Nanobody variants against a CBS-domain protein from Nocardioidaceae

The target is a putative transcriptional regulator with C-terminal CBS domains, from Nocardioidaceae.

Target sequence: MDTENLSSAAPVRVRDIMSPQPVTVRADAPLATVARLLARHAITAVPVVDDHGRVVGVLSEADVLRHDRMGDPAMAVMGTVVALVHPETELAELRRILGTTLVKSVPVVDAADHVVGMVSRSDVVRDLVGHEAGDGPAVEQ

Starting nanobody, numbered sequentially along the chain: QLQLVESGGGLVQAGGSMRLSCAASRNIPKYYVGWHRQAPGKQRELVAKIIYTATILADSVKGRFTISRDNTKNTVYLQMNSLKVEDTAVYYCAAHSLLGSPVYWGQGTQVTVSS

Computed backbone of the complex, before any changes:
């Protein structure tokens, strides 16, 4: 009783465009470690997690730049979580969240708050460009 | 509407131990819960904070204090060992969601460490 109509009509979901298995940091990780990970992986934000991989915050390049003590733990430095999404969240809702907040990326979590992905403005733009790639300039006769 | 009730404070001699409890009026497993303290004439300062299994402690209490959580009792504990006169303060429990506001505060419990 499912499924083909859902597939053919279903909107794009976060799991379709997200980065699965993202780099994360532990809450007690020193800020210096976070900075190195952001630079090494060329990412602008990283989820902060507990011992079981559950999201407890997000730490960004901006957070690193605002803070002077590189030995401080991630949990002491990180900002509040502005938004979380789920793998099943529709792209339209993700676009609304990204368009109405100042965050560049959002953790993707399961129902128990385990981090399962990360999704960014760049991921959404990449999806839009891929979708529009076959649309050339004006159609000729 | 979240209510937090602290208990366990009182008078203790330096070097002694004490456990504070913060009971929440409902289950708040996805909230930060923390302990702050305010000594006479000083600003309120964070002592310890917990969410899920993640914790932080202020530098001044590392190695002496431990924070823990029992979600079956909706209660967060601050175990204070090797107490010093400088630990004398009113200790407040505070809680907030990942979004950071609103912050809910308890009424406070006095801890007095005598020399």
């Amino acid at each position: 009783m499912d499924t083909e109509n859902l597939s053919s009509a279903a909107p794009v979901r976060v799991r379709d465009i997200m980065s699965p298995q993202p780099v994360t940091v532990r809450a007690d990780a020193p800020l210096a470690t976070v900075a190195r990970l952001l630079a090494r992986h060329a990412i602008t934000a990283v989820p902060v997690v507990d011992d079981h991989g559950r999201v407890v915050g997000v730490l960004s390049e901006a957070d690193v730049l605002r803070h002077d003590r590189m030995g401080d733990p991630a949990m002491a430095v990180m900002g509040t979580v502005v938004a979380l999404v789920h793998p099943e969240t529709e792209l339209a809702e993700l676009r609304r969240i990204l368009g109405t907040t100042l965050v560049k990326s959002v953790p993707v979590v399961d129902a128990a708050d385990h981090v399962v992905g990360m999704v960014s403005r760049s991921d959404v733009v990449r999806d839009l460009v891929g979708h529009e790639a076959g649309d050339g300039p004006a159609v000729e006769q | 509407q979240l209510q937090l009730v602290e208990s366990g404070g009182g008078l203790v001699q330096a070097g002694g131990s004490m456990r504070l409890s913060c009971a929440a009026s409902r289950n708040i497993p996805k909230y930060y819960v923390g302990w702050h303290r305010q000594a006479p004439g000083k600003q309120r300062e964070l002592v310890a904070k917990i969410i899920y299994t993640a914790t932080i402690l202020a530098d001044s209490v590392k190695g002496r204090f431990t924070i823990s959580r029992d979600n079956t009792k909706n209660t967060v504990y601050l175990q204070m060992n090797s107490l010093k006169v400088e630990d004398t303060a009113v200790y407040y429990c505070a809680a907030h969601s990942l979004l950071g506001s609103p912050v809910y505060w308890g009424q406070g419990t006095q801890v007095t460490v005598s020399s």

All structures and binding outcomes here come from computation, and none has been measured.

What does Ala54Leu do in the binder's CDR2, where alanine rests against target Asp50 and Val56? Predicted affinity falls, so the starting design remains the template, the running best on which each mutant is built. Leucine keeps both neighbours and reaches target Ala27, but binder Tyr32 and Lys49 lose their packing on target Met75, and binder Tyr52 leaves Asp50. The added bulk probably disturbs the surrounding fit.

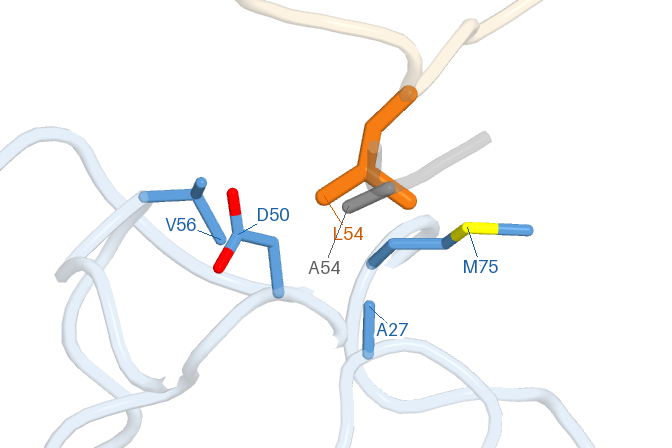
Ala54Leu, with the old side chain in gray, the new one in orange, and target Ala27, Asp50, Val56 and Met75 in blue. In every panel, a dashed line is a polar contact in that particular model; only those that persist from model to model count as bonds in the text.

What about Ile50His, at a binder residue that only grazes target Met75? The mutant is far inferior by the score, and no reliable bound arrangement emerges. With so little direct contact, isoleucine may mainly support the nanobody's own structure, a role that a polar ring could fill poorly.

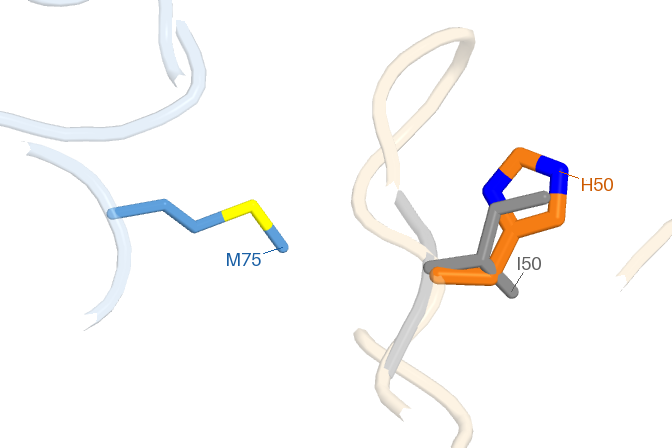
Ile50His overlaid on the template's pose, beside target Met75.

How does Ile50Val fare at the same spot, on the fringe of target Met75? Predicted affinity is essentially unchanged, and the template keeps isoleucine. Valine brushes Met75 just as lightly, suggesting that either branched hydrophobic side chain can provide the support.

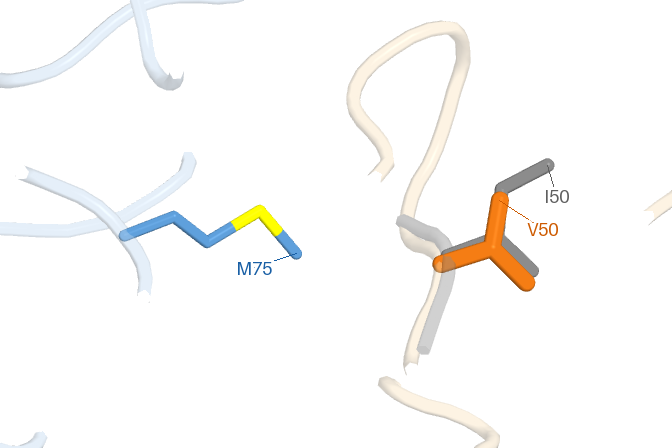
Ile50Val next to target Met75.

What happens with Tyr32Leu/Ala54Asn? Binder Tyr32, in CDR1, hydrogen-bonds to the backbone of target Val56 and lies against Met75 and Met78, while Ala54 meets target Asp50 and Val56. The pair is predicted to diminish binding and is dropped. Both new residues make only faint contact, the binder shifts, and its Thr53 loses hydrogen bonds to target Asp50 and Asp51. Leucine lacks tyrosine's hydroxyl and asparagine needs more room than alanine, so either could be responsible.

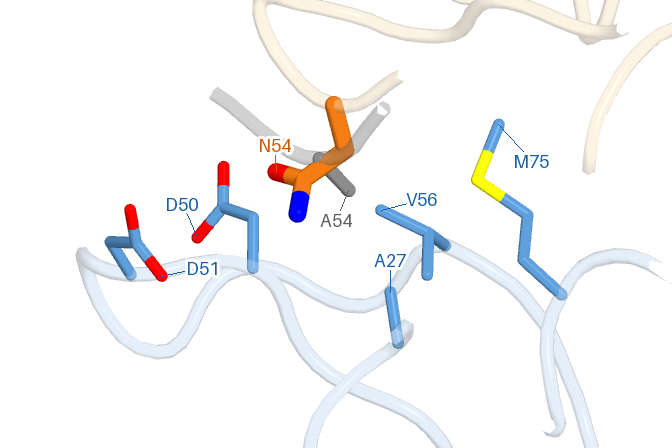
Ala54Asn among target Ala27, Asp50, Asp51, Val56 and Met75.

What follows from Ile56Tyr in CDR2, where isoleucine covers target Pro73, Met75 and Ala76? Predicted affinity rises, and this mutant becomes the template. Tyrosine covers the same residues, and binder Ala54 now also meets Met75. A broad aromatic ring plausibly fits this nonpolar patch more fully.

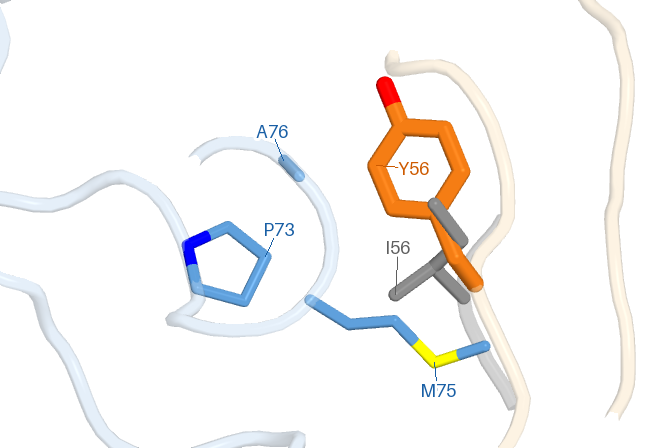
Ile56Tyr against target Pro73, Met75 and Ala76.

How does Tyr52Asn/Tyr56Pro compare? Binder Tyr52, also in CDR2, lies against target Asp50, Arg54 and Asp113 and hydrogen-bonds to Asp113, while Tyr56 covers the patch around target Met75. Predicted affinity falls sharply, and both tyrosines stay. The mutant cannot be placed on the target with confidence. Losing the rings probably removes much packing, and proline may distort the backbone, but these effects cannot be separated.

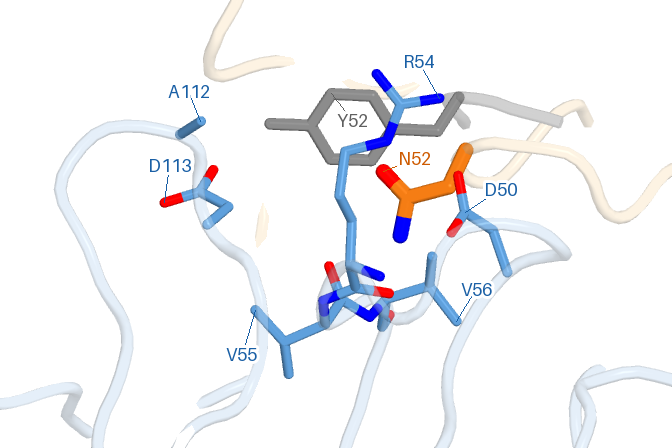
Tyr52Asn overlaid on the template's pose, near target Asp50, Arg54, Val56 and Asp113.

What comes of Tyr56Lys/Leu99Gly? Binder Tyr56 contacts target Pro73, Met75 and Ala76, while Leu99 in CDR3 skims target Thr80 through Ala83. By the score, this mutant is far inferior. Lysine retains Met75 and Ala76 but misses Pro73, and glycine makes a backbone hydrogen bond with target Val81. Binder Lys49 lets go of Met75, and binder Tyr32 trades target Met78 for Thr80 and Val81. A flexible, charged chain may replace the ring poorly, though glycine could also loosen CDR3.

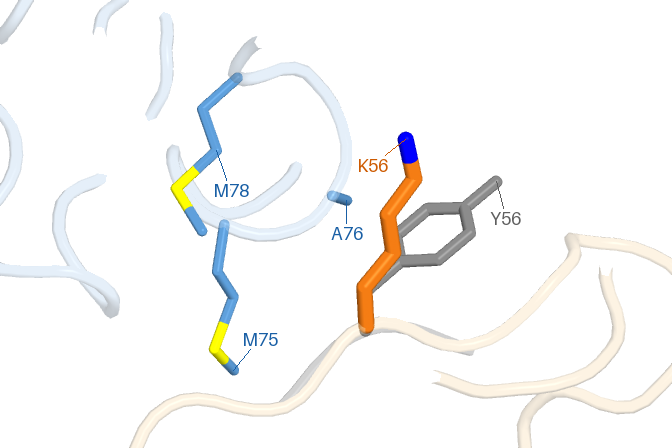
Tyr56Lys with the template overlaid on the mutant's pose, beside target Met75, Ala76 and Met78.

What is the effect of Tyr52Asp/Pro102Glu? Binder Tyr52 engages target Asp50, Arg54 and Asp113, whereas Pro102 in CDR3 has no lasting target contact. The pair is predicted to diminish binding greatly. The new aspartate sits close to the likewise negative Asp50, and the glutamate finds no steady partner. The binder shifts, losing hydrogen bonds from its Tyr32 to target Val56 and from its Thr53 to Asp50. Charge repulsion is a likely contributor, although neither swap is tested alone.

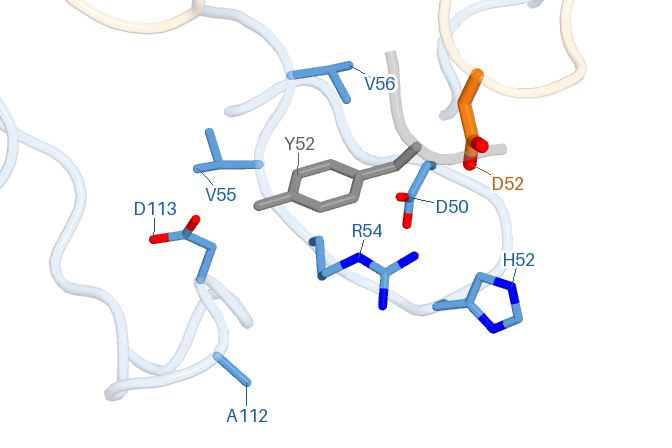
Tyr52Asp among target Asp50, His52, Arg54, Val56 and Asp113.

Where does Lys30Arg/Ile51Met lead? In this template, Lys30 of CDR1 only brushes target Ala111 and Asp113, and Ile51 of CDR2 leans on target Val56. The mutant is superior by the score, and both swaps are carried forward. Arginine forms a salt bridge with Asp113, as lysine does in the starting design. Methionine keeps the Val56 contact, which binder Tyr52 now shares. Arginine's longer reach may suit the acidic partner, but this pair alone cannot assign the credit.

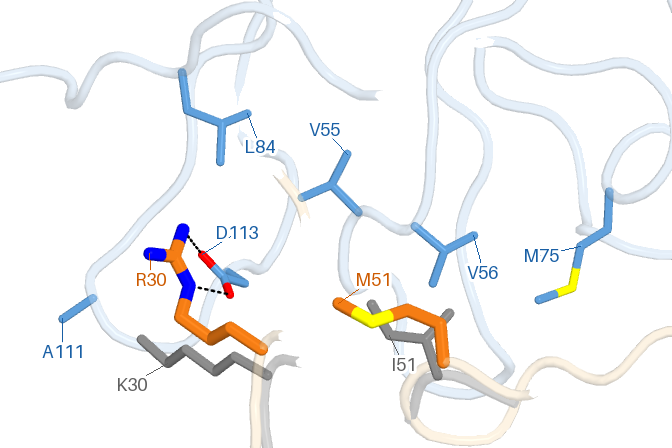
Lys30Arg/Ile51Met with target Val56, Met75, Ala111 and Asp113.

How does the template respond to Tyr52Arg/Thr53His? Binder Tyr52 now touches target Asp50, Arg54, Val56 and Asp113, and its neighbour Thr53 hydrogen-bonds to target Asp50 and the backbone of Asp51. Predicted affinity falls steeply, and neither swap is kept. There is no trustworthy model of the new contacts. Although arginine might seem suited to these acidic residues, the site probably depends on a shape and hydrogen-bond geometry that this pair fails to supply.

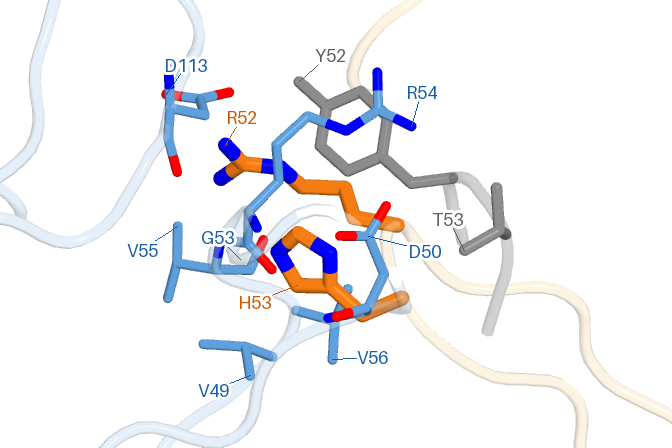
Tyr52Arg/Thr53His overlaid on the template's pose, near target Asp50, Arg54, Val56 and Asp113.

What if Met51Ile restores the earlier binder residue, where methionine touches target Val56? The two designs are about level by the score, and methionine stays. Isoleucine makes the same contact. Because Arg30 is still present, this points to Lys30Arg as the main source of that pair's gain.

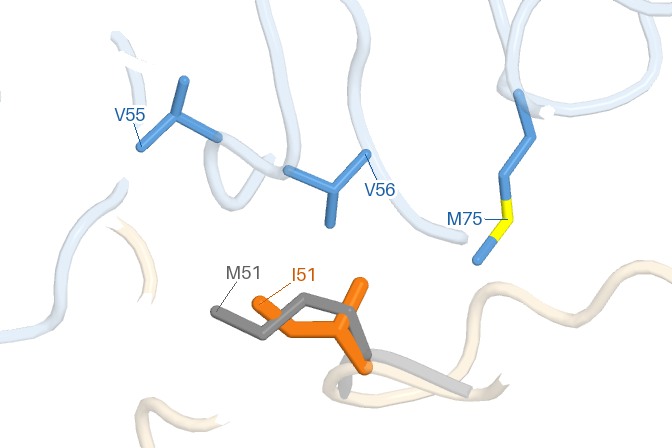
Met51Ile beside target Val55, Val56 and Met75.

What does Ala54Val change, with the binder's alanine now nestled among target Asp50, Val56 and Met75? It is predicted to diminish binding severely. Valine adds contact with target Ala27, but binder Thr53 loses its hydrogen bonds to Asp50, and binder Tyr52 leaves Val56. As with leucine, a larger residue seems to displace its neighbours, and branching close to the backbone may be especially awkward.

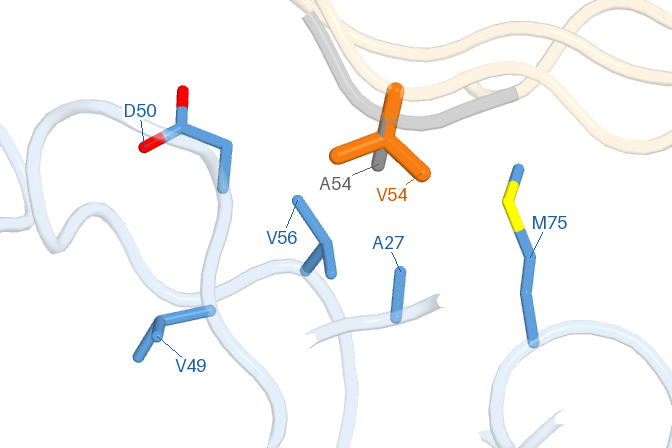
Ala54Val among target Ala27, Val49, Asp50, Val56 and Met75.

And Lys49Ile, where the CDR2 lysine lies along target Met75 and hydrogen-bonds to its backbone? The mutant is far inferior by the score, and its placement on the target is uncertain. Isoleucine's side chain is shorter and cannot donate a hydrogen bond, which probably accounts for the loss. Lysine stays.

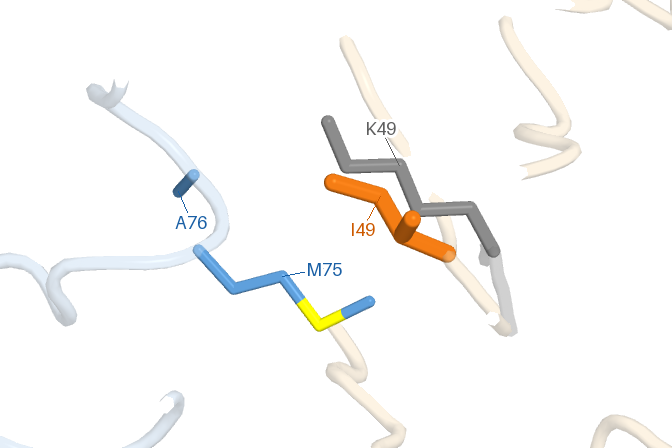
Lys49Ile overlaid on the template's pose, beside target Met75 and Ala76.

How does His96Leu fare in CDR3, where histidine scarcely reaches target Thr80? Predicted affinity holds about steady, and the template is unchanged. Leucine does settle against Thr80, so closer contact alone appears insufficient for a gain.

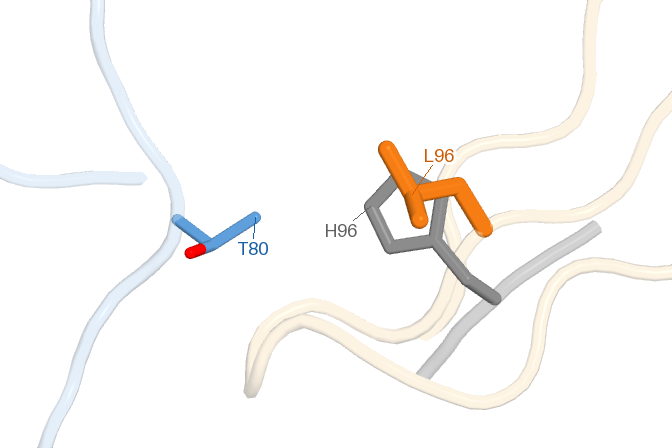
His96Leu next to target Thr80.

What about His96Gln, replacing the same histidine at the edge of target Thr80? This swap is predicted to boost binding and joins the template. Glutamine rests against Thr80 as leucine does, so the contacts do not explain the difference. Its flexible, polar side chain may simply suit the surroundings better.

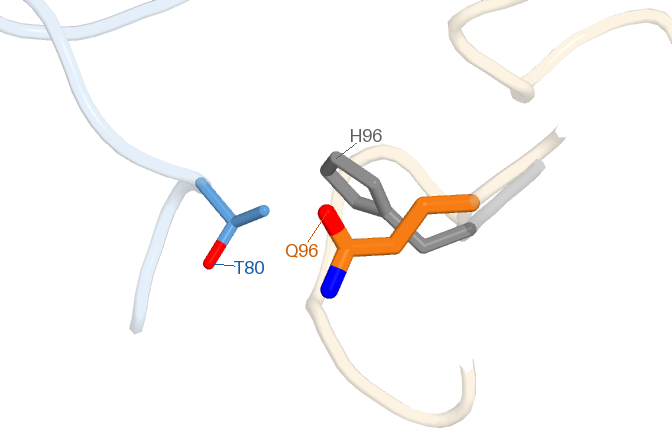
His96Gln next to target Thr80.

The best design overall carries Lys30Arg/Ile51Met/Ile56Tyr/His96Gln. It is far superior to the starting nanobody by the score, and its interface is predicted with confidence.

Final sequence: QLQLVESGGGLVQAGGSMRLSCAASRNIPRYYVGWHRQAPGKQRELVAKIMYTATYLADSVKGRFTISRDNTKNTVYLQMNSLKVEDTAVYYCAAQSLLGSPVYWGQGTQVTVSS

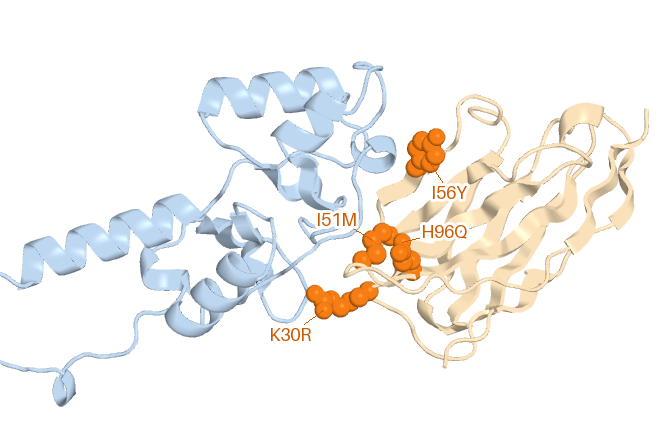
The whole final complex, with the target in pale blue, the binder in pale orange and the side chains that differ from the start as orange spheres.

What, then, does this target want from a binder? The predictions favor an interface centred on CDR2. Binder Lys49 bonds to the backbone of target Met75, and an aromatic Tyr56 covers target Pro73, Met75 and Ala76. Binder Tyr52 and Thr53 supply packing and hydrogen bonds around target Asp50, Asp51 and Asp113, with a small Ala54 alongside. Binder positions 50 and 51 accept the conservative hydrophobic alternatives tried: isoleucine or valine at 50, and isoleucine or methionine at 51.

Outside CDR2, the predictions favor arginine at binder position 30 facing target Asp113, tyrosine at 32 bonding to the backbone of target Val56, and glutamine at 96 beside target Thr80. Binder Leu98 and Leu99 add nonpolar contact around target Val81, though neither is tested alone. The predictions argue against extra bulk at binder position 54, histidine at 50 and isoleucine at 49. On the less direct evidence of paired swaps, they also disfavor giving up the interface tyrosines or placing a negative charge beside target Asp50.